Interviewer: The target is an HTH cro/C1-type domain-containing protein from Lentisphaerota.

Target sequence: MNTEQALKEIGERVKRYRLNRNLSQKEVAERAGIGLASVARLEDGQGSTLANLIRVLTALDALDSLDTFLPVPSISPIQLAKLHGRERRKASKKS

Starting minibinder: SIVEITEFKVDNDGIKVAFDENGDEYYIPEDDETGDYYLKDEDGEKVENLSEEVKERVKAFMNQ

Computed backbone of the complex, before any changes:
Amino acid sequence: MNTEQALKEIGERVKRYRLNRNLSQKEVAERAGIGLASVARLEDGQGSTLANLIRVLTALDALDSLDTFLPVPSISPIQLAKLHGRERRKASKKS
Amino acid sequence: SIVEITEFKVDNDGIKVAFDENGDEYYIPEDDETGDYYLKDEDGEKVENLSEEVKERVKAFMNQ
């Protein structure tokens, strides 16, 4: 699945969440504090800013989806031991 | 019946939109295959009853 296919799938899922709640695109836009066209573009798979996607998910009471799609990653026990429990701040140089 | 477009604007998110005489807003997508512009209403449904004059005005606005 490529980026364009993923954007269309996200847009279709947003539409289903909206319709299941009996909301128009205008009503979602009002709740999210963004333009009607921004909601429509998102549903059409044309993308959005990340902030606008979050605003739409919040308006749909669907922000719990973040826990599924981008869960907090685990830290490797070996890497954690090497760092003495410190978190990484930047990427390592590649050889 | 026929949708009469009275105003074209760029919204706060930088997206070109249209309004009818009642103040209702329309999104203006492009058909990926034909390149033709069409309108969607506040429910996300395609507007089927556009005059040729309106279609030409929409096209002119989108090409600005």
């Amino acid at each position: 699945m490529n980026t364009e296919q993923a954007l269309k799938e996200i847009g279709e899922r947003v539409k289903r969440y909206r319709l299941n709640r009996n909301l128009s695109q205008k009503e979602v836009a009002e709740r999210a504090g963004i333009g009607l066209a921004s909601v429509a573009r998102l549903e059409d798979g044309q993308g959005s800013t990340l902030a606008n996607l979050i605003r739409v998910l919040t308006a749909l009471d669907a922000l719990d989806s973040l826990d599924t799609f981008l869960p907090v990653p685990s830290i490797s026990p070996i890497q954690l031991a090497k760092l003495h429990g410190r978190e990484r701040r930047k990427a390592s140089k590649k050889s | 019946s026929i949708v009469e477009i009275t105003e074209f604007k760029v919204d706060n998110d930088g997206i070109k939109v249209a309004f009818d005489e009642n103040g209702d807003e329309y999104y203006i997508p492009e058909d990926d295959e034909t390149g033709d512009y069409y309108l969607k209403d506040e429910d996300g449904e395609k507007v089927e009853n556009l005059s040729e004059e309106v279609k030409e005005r929409v096209k002119a606005f989108m090409n600005q």

Designer: All structures and effects on binding here are computed, so they are presumably fair estimates, but none is measured.

Interviewer: What comes of D to K at position 43? This binder loop residue only grazes the target's R18, S24 and Q25.

Designer: The mutant ranks worse than the starting design, our incumbent, and has no reliable placement on the target. A positive charge may be unwelcome near the target's R18.

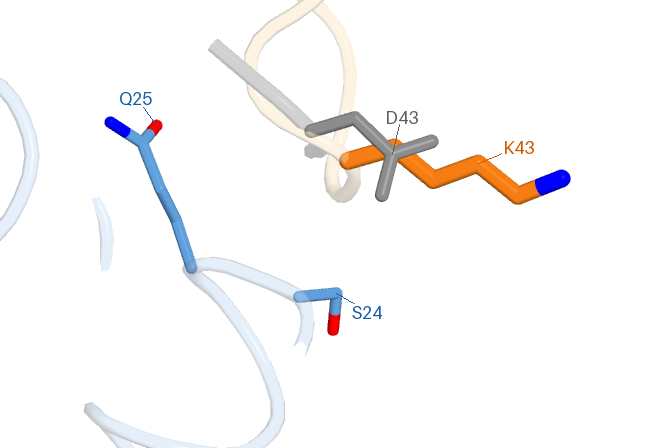
D to K at position 43 beside the target's S24 and Q25, with the old side chain gray, the new one orange and target residues blue. Each close-up shows one of several predicted models, with close polar atoms joined by dashes; a bond that most other predictions lack is treated as absent in the text.

Interviewer: And E to I at position 30, in the binder's third strand, where the glutamate makes no lasting target contact?

Designer: It ranks about level, so the incumbent stays. Isoleucine finds no steady partner either, which probably explains the indifference.

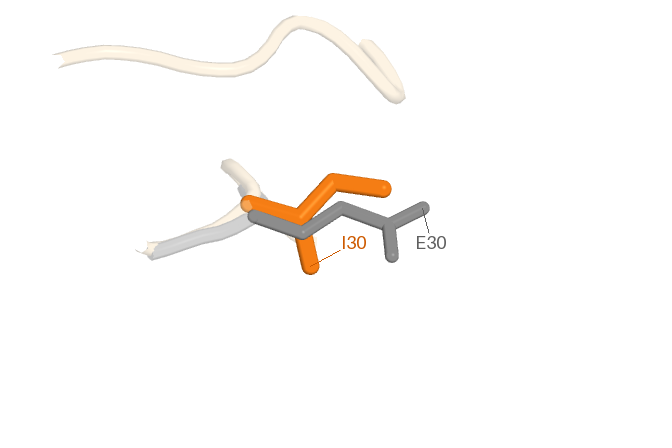
E to I at position 30, with no target residue near enough to draw.

Interviewer: The binder's loop residue D13 hydrogen-bonds to the target's S38 and the backbone of its G35. What about D to N at position 13?

Designer: That is predicted to diminish binding, and the pose becomes uncertain. Asparagine keeps the size but loses the charge and trades an acceptor oxygen for a donor group. This site seems to prefer a carboxylate.

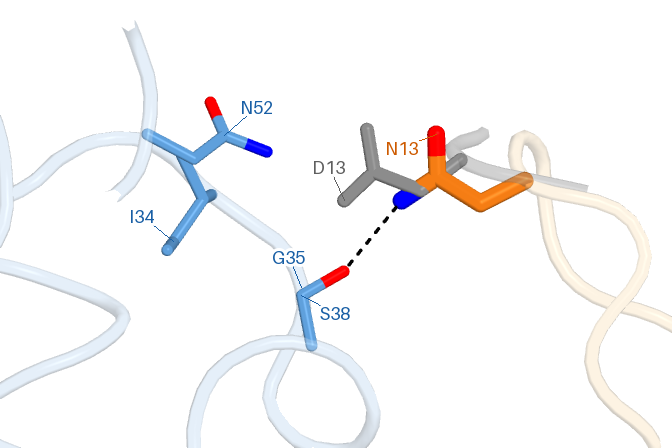
D to N at position 13, with the target's I34, G35, S38 and N52.

Interviewer: How does G to S at position 44 fare? The binder's loop glycine makes a backbone hydrogen bond to the target's Q25.

Designer: It ranks worse, with no dependable pose. Glycine allows backbone angles that other residues find costly, and the loop may need them.

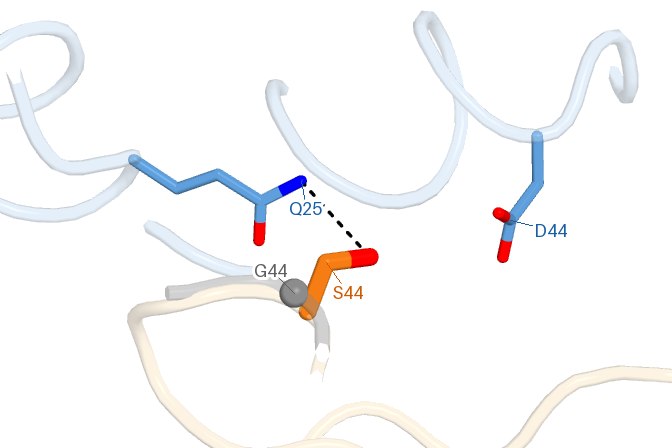
G to S at position 44, near the target's Q25 and D44.

Interviewer: In the binder's third strand, Y27 rests against the target's A37, A40 and R41. What does Y to A at position 27 do?

Designer: This mutant ranks better and becomes the incumbent. Alanine touches only the target's A37, while elsewhere the binder's D32 gains a salt bridge to the target's K8. Perhaps the ring was too bulky for the binder to settle closely against that helix.

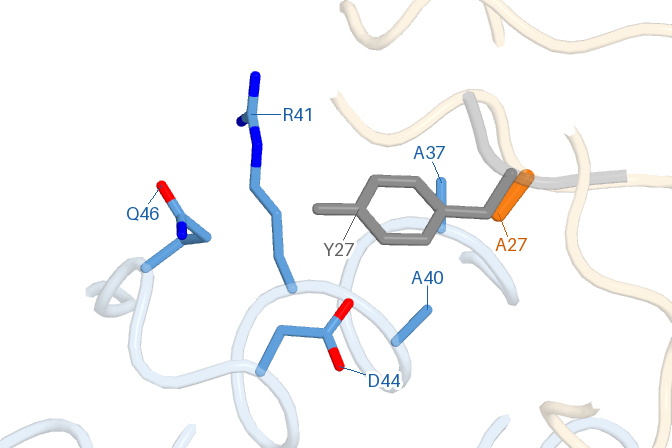
Y to A at position 27, with the target's A37, A40, R41, D44 and Q46.

Interviewer: With that alanine in place, what about D to K at position 43 again? The aspartate still skims the target's R18, S24 and Q25.

Designer: Again it ranks worse. This time there is a pose, with lysine brushing the same residues. The contacts don't explain the loss, though an unfavorable charge would fit both attempts.

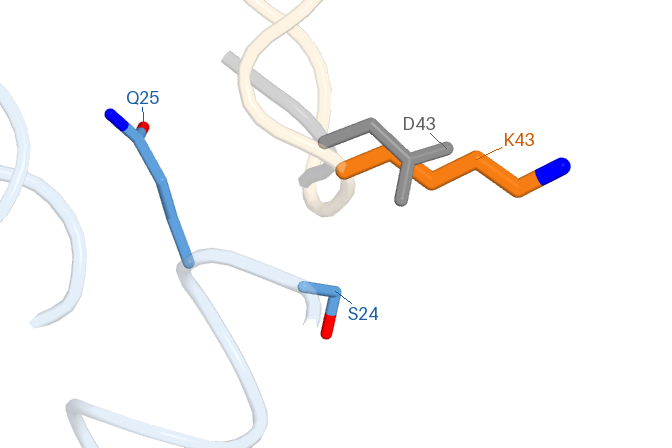
D to K at position 43 in the design carrying A27, beside the target's S24 and Q25.

Interviewer: Take D to E at position 11, in the binder's first strand. The aspartate lightly touches the target's G35 and A37.

Designer: The replacement is predicted to diminish binding sharply, leaving no trustworthy pose. The charge is unchanged, so the extra length may be the trouble.

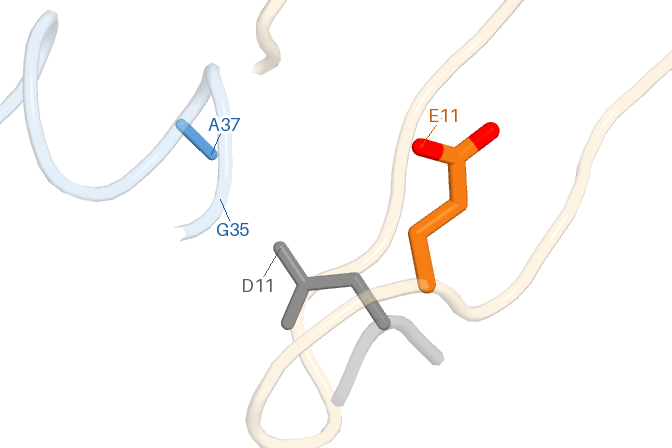
D to E at position 11, next to the target's G35 and A37.

Interviewer: The binder's E25, in the third strand, lies against the target's L36. How about E to R at position 25?

Designer: It ranks far worse, and its placement is unclear. Arginine is longer and reverses the charge, a plausible liability on a target face rich in lysine and arginine.

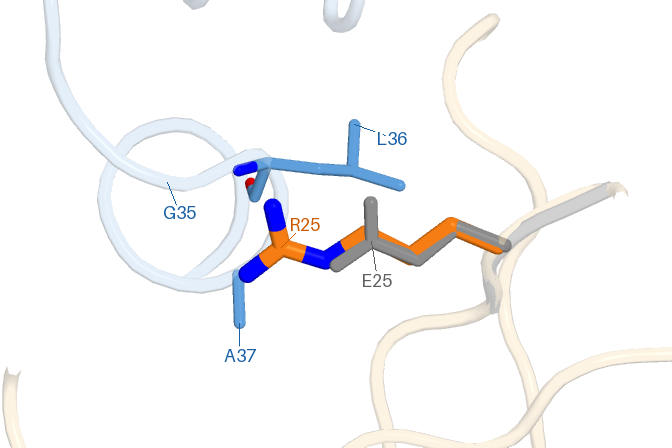
E to R at position 25, laid onto the earlier design's pose, with the target's G35, L36 and A37.

Interviewer: What follows from K to F at position 40? This lysine, in the binder's fourth strand, forms a salt bridge with the target's D44.

Designer: A large drop in predicted binding, and no settled pose. Phenylalanine cannot pair with a carboxylate, so losing the salt bridge is the likely cause.

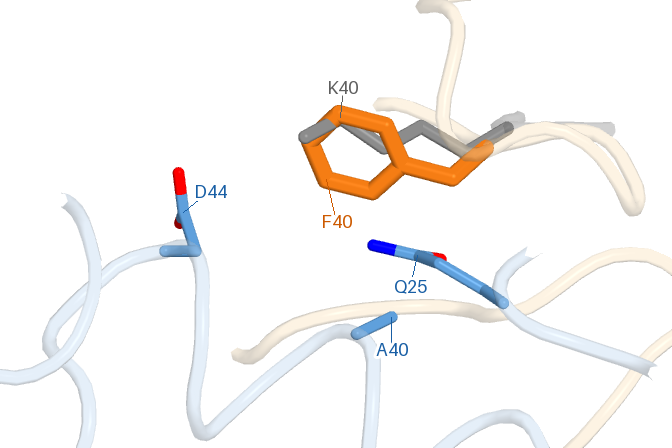
K to F at position 40, with the target's Q25, A40 and D44.

Interviewer: Consider A to W at position 27, where the binder's alanine touches the target's A37.

Designer: The mutant ranks far worse and cannot be placed with confidence. Alanine beats both tyrosine and tryptophan here, which suggests there is little room.

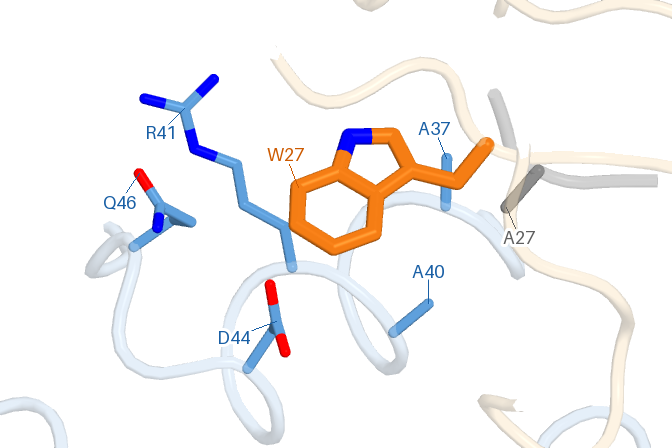
A to W at position 27, with the target's A37, A40, R41, D44 and Q46.

Interviewer: And V to L at position 17, in the binder's second strand? The valine just reaches the target's A37.

Designer: That ranks far worse too, without a credible pose. So light a contact explains little. Valine suits strands well, and the longer leucine might disturb the sheet or crowd the target.

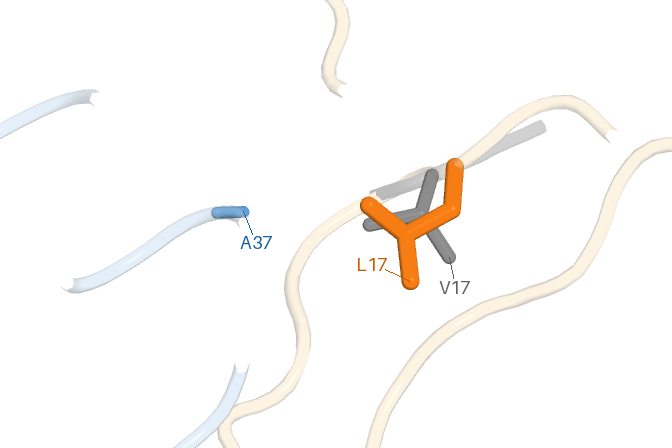
V to L at position 17, beside the target's A37.

Interviewer: In the same strand, the binder's I15 sits against the target's A37, S38 and R41. What about I to F at position 15?

Designer: It is predicted to boost binding greatly, and takes over as the incumbent. Phenylalanine meets the same residues, but its broad ring probably covers them more fully, and aromatic rings sit well against arginine.

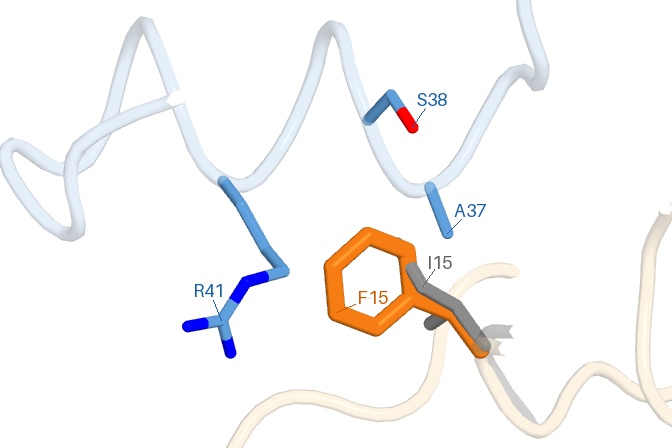
I to F at position 15, with the target's A37, S38 and R41.

Interviewer: The binder's G44 now only brushes the target's Q25. What happens with G to L at position 44?

Designer: The mutant ranks far worse, and the pose is in doubt. Serine and leucine both lose here, consistent with a loop that needs glycine's flexibility or has no space for a side chain.

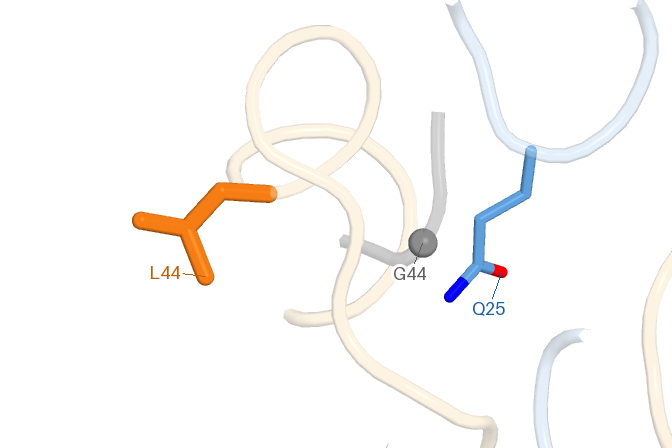
G to L at position 44, laid onto the earlier design's pose, near the target's Q25.

Interviewer: How about F to S at position 15, where the binder's ring covers the target's A37, S38 and R41?

Designer: Predicted binding falls steeply, and no convincing pose emerges. Small, polar serine presumably leaves bare the patch that isoleucine and phenylalanine cover.

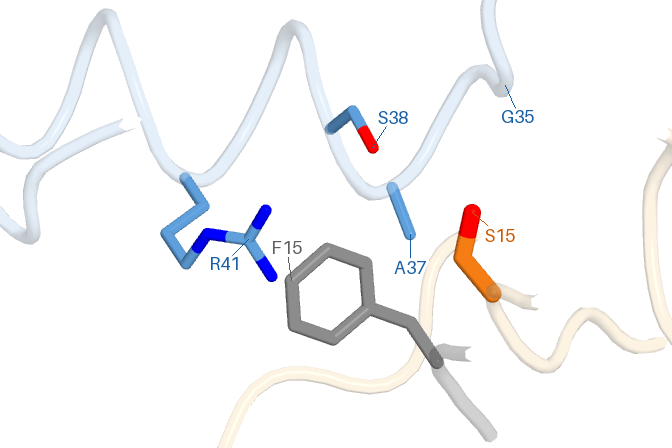
F to S at position 15, with the target's G35, A37, S38 and R41.

Interviewer: The binder's loop residue E42 makes backbone-to-backbone hydrogen bonds with the target's Q25 and K26, and also leans on that lysine and forms a salt bridge with it. What does E to I at position 42 do?

Designer: It ranks worse. Isoleucine keeps the backbone bonds and the packing but loses the salt bridge, so the charge itself appears to contribute.

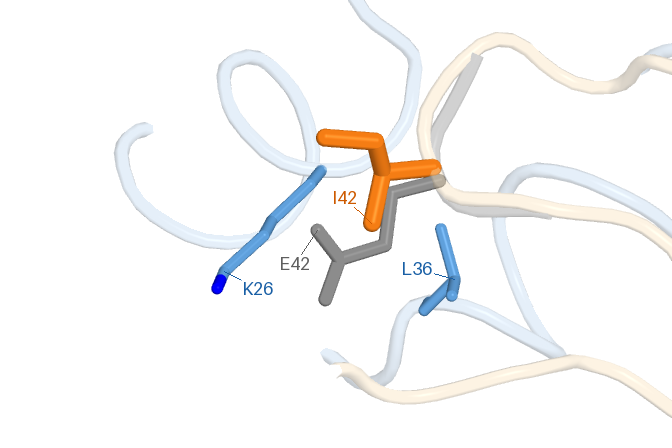
E to I at position 42, with the target's K26 and L36.

Interviewer: What of F to Y at position 15, again starting from the ring against the target's A37, S38 and R41?

Designer: Predicted binding is about unchanged, and phenylalanine stays. Tyrosine keeps the packing and adds a hydrogen bond to the target's R41. The ring seems to do the work, and the new bond may only repay the cost of taking the hydroxyl out of water.

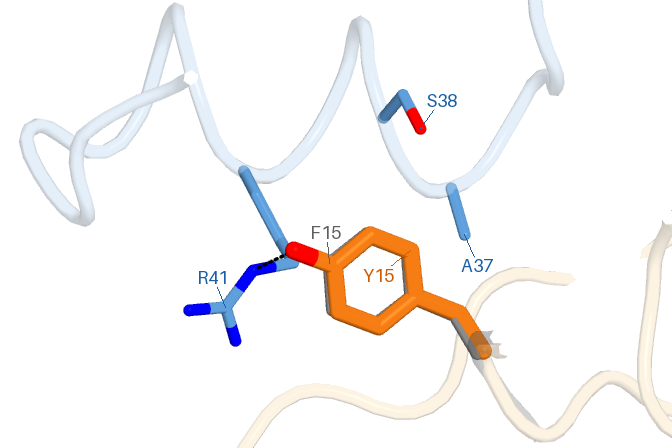
F to Y at position 15, with the target's A37, S38 and R41.

Interviewer: And D to S at position 11, where the binder's aspartate grazes the target's G35 and A37?

Designer: This one ranks far worse, and serine holds no steady target contact. Since glutamate also loses heavily, both aspartate's length and its charge may matter, though its faint contacts don't show why.

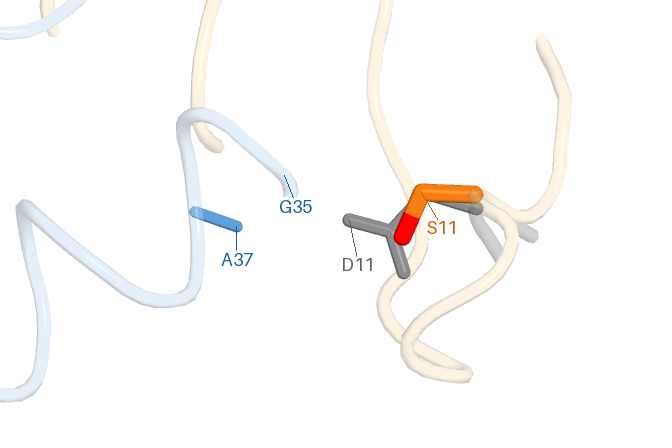
D to S at position 11, near the target's G35 and A37.

Interviewer: The binder's P29, in the third strand, just reaches the target's D44. How does P to L at position 29 fare?

Designer: It ranks better and becomes the incumbent. Leucine nestles against the target's A40, R41 and D44. The binder also gains hydrogen bonds from its E30 backbone to the target's Q46, and from its Y38 to the target's D44. Leucine probably fills space that proline leaves open, and removing proline's ring may let the strand adjust.

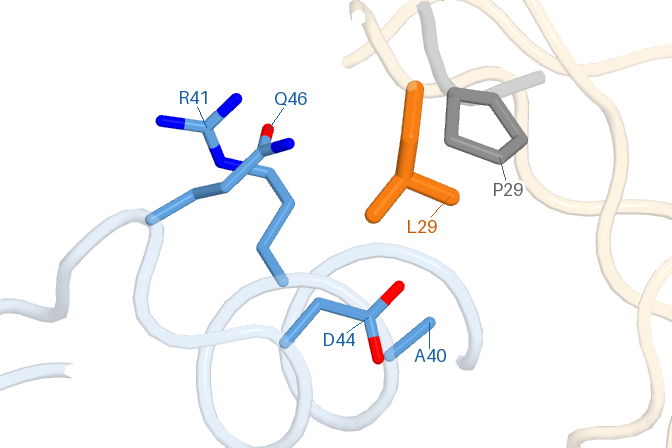
P to L at position 29, with the target's A40, R41, D44 and Q46.

Interviewer: Which design is best overall?

Designer: The one carrying Y to A at position 27, I to F at position 15 and P to L at position 29. It ranks far better than the start, and its interface is predicted with confidence.

Final sequence: SIVEITEFKVDNDGFKVAFDENGDEYAILEDDETGDYYLKDEDGEKVENLSEEVKERVKAFMNQ

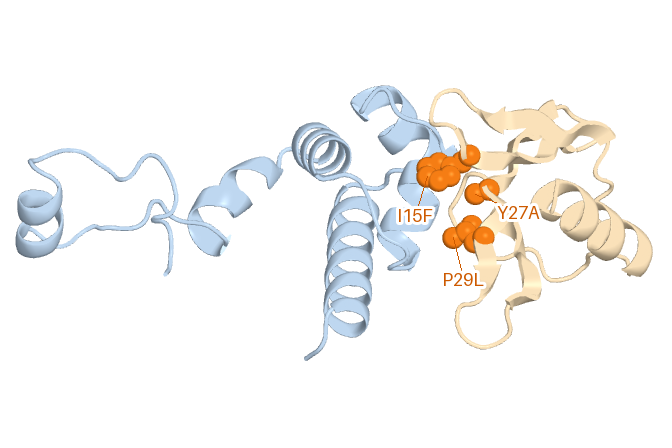
The whole final complex, with the target pale blue, the binder pale orange and the side chains that differ from the start as orange spheres.

Interviewer: So what does this target want from a binder?

Designer: The predictions favor close packing along the target's helix at A37, S38, A40 and R41. That means an aromatic ring at binder position 15, a small residue at 27 and leucine at 29.

Around that patch, they favor the binder's D13 bonding to the target's G35 and S38, its K40 pairing with the target's D44, and its E42 pairing with the target's K26. The binder's D32 and Y38 add polar links to the target's K8 and D44, though neither is tested alone.

The binder's D11, V17 and G44 look worth keeping despite their light contacts. The predictions argue against large rings at binder position 27, a small polar residue at 15, and positive replacements for the binder's E25 or D43.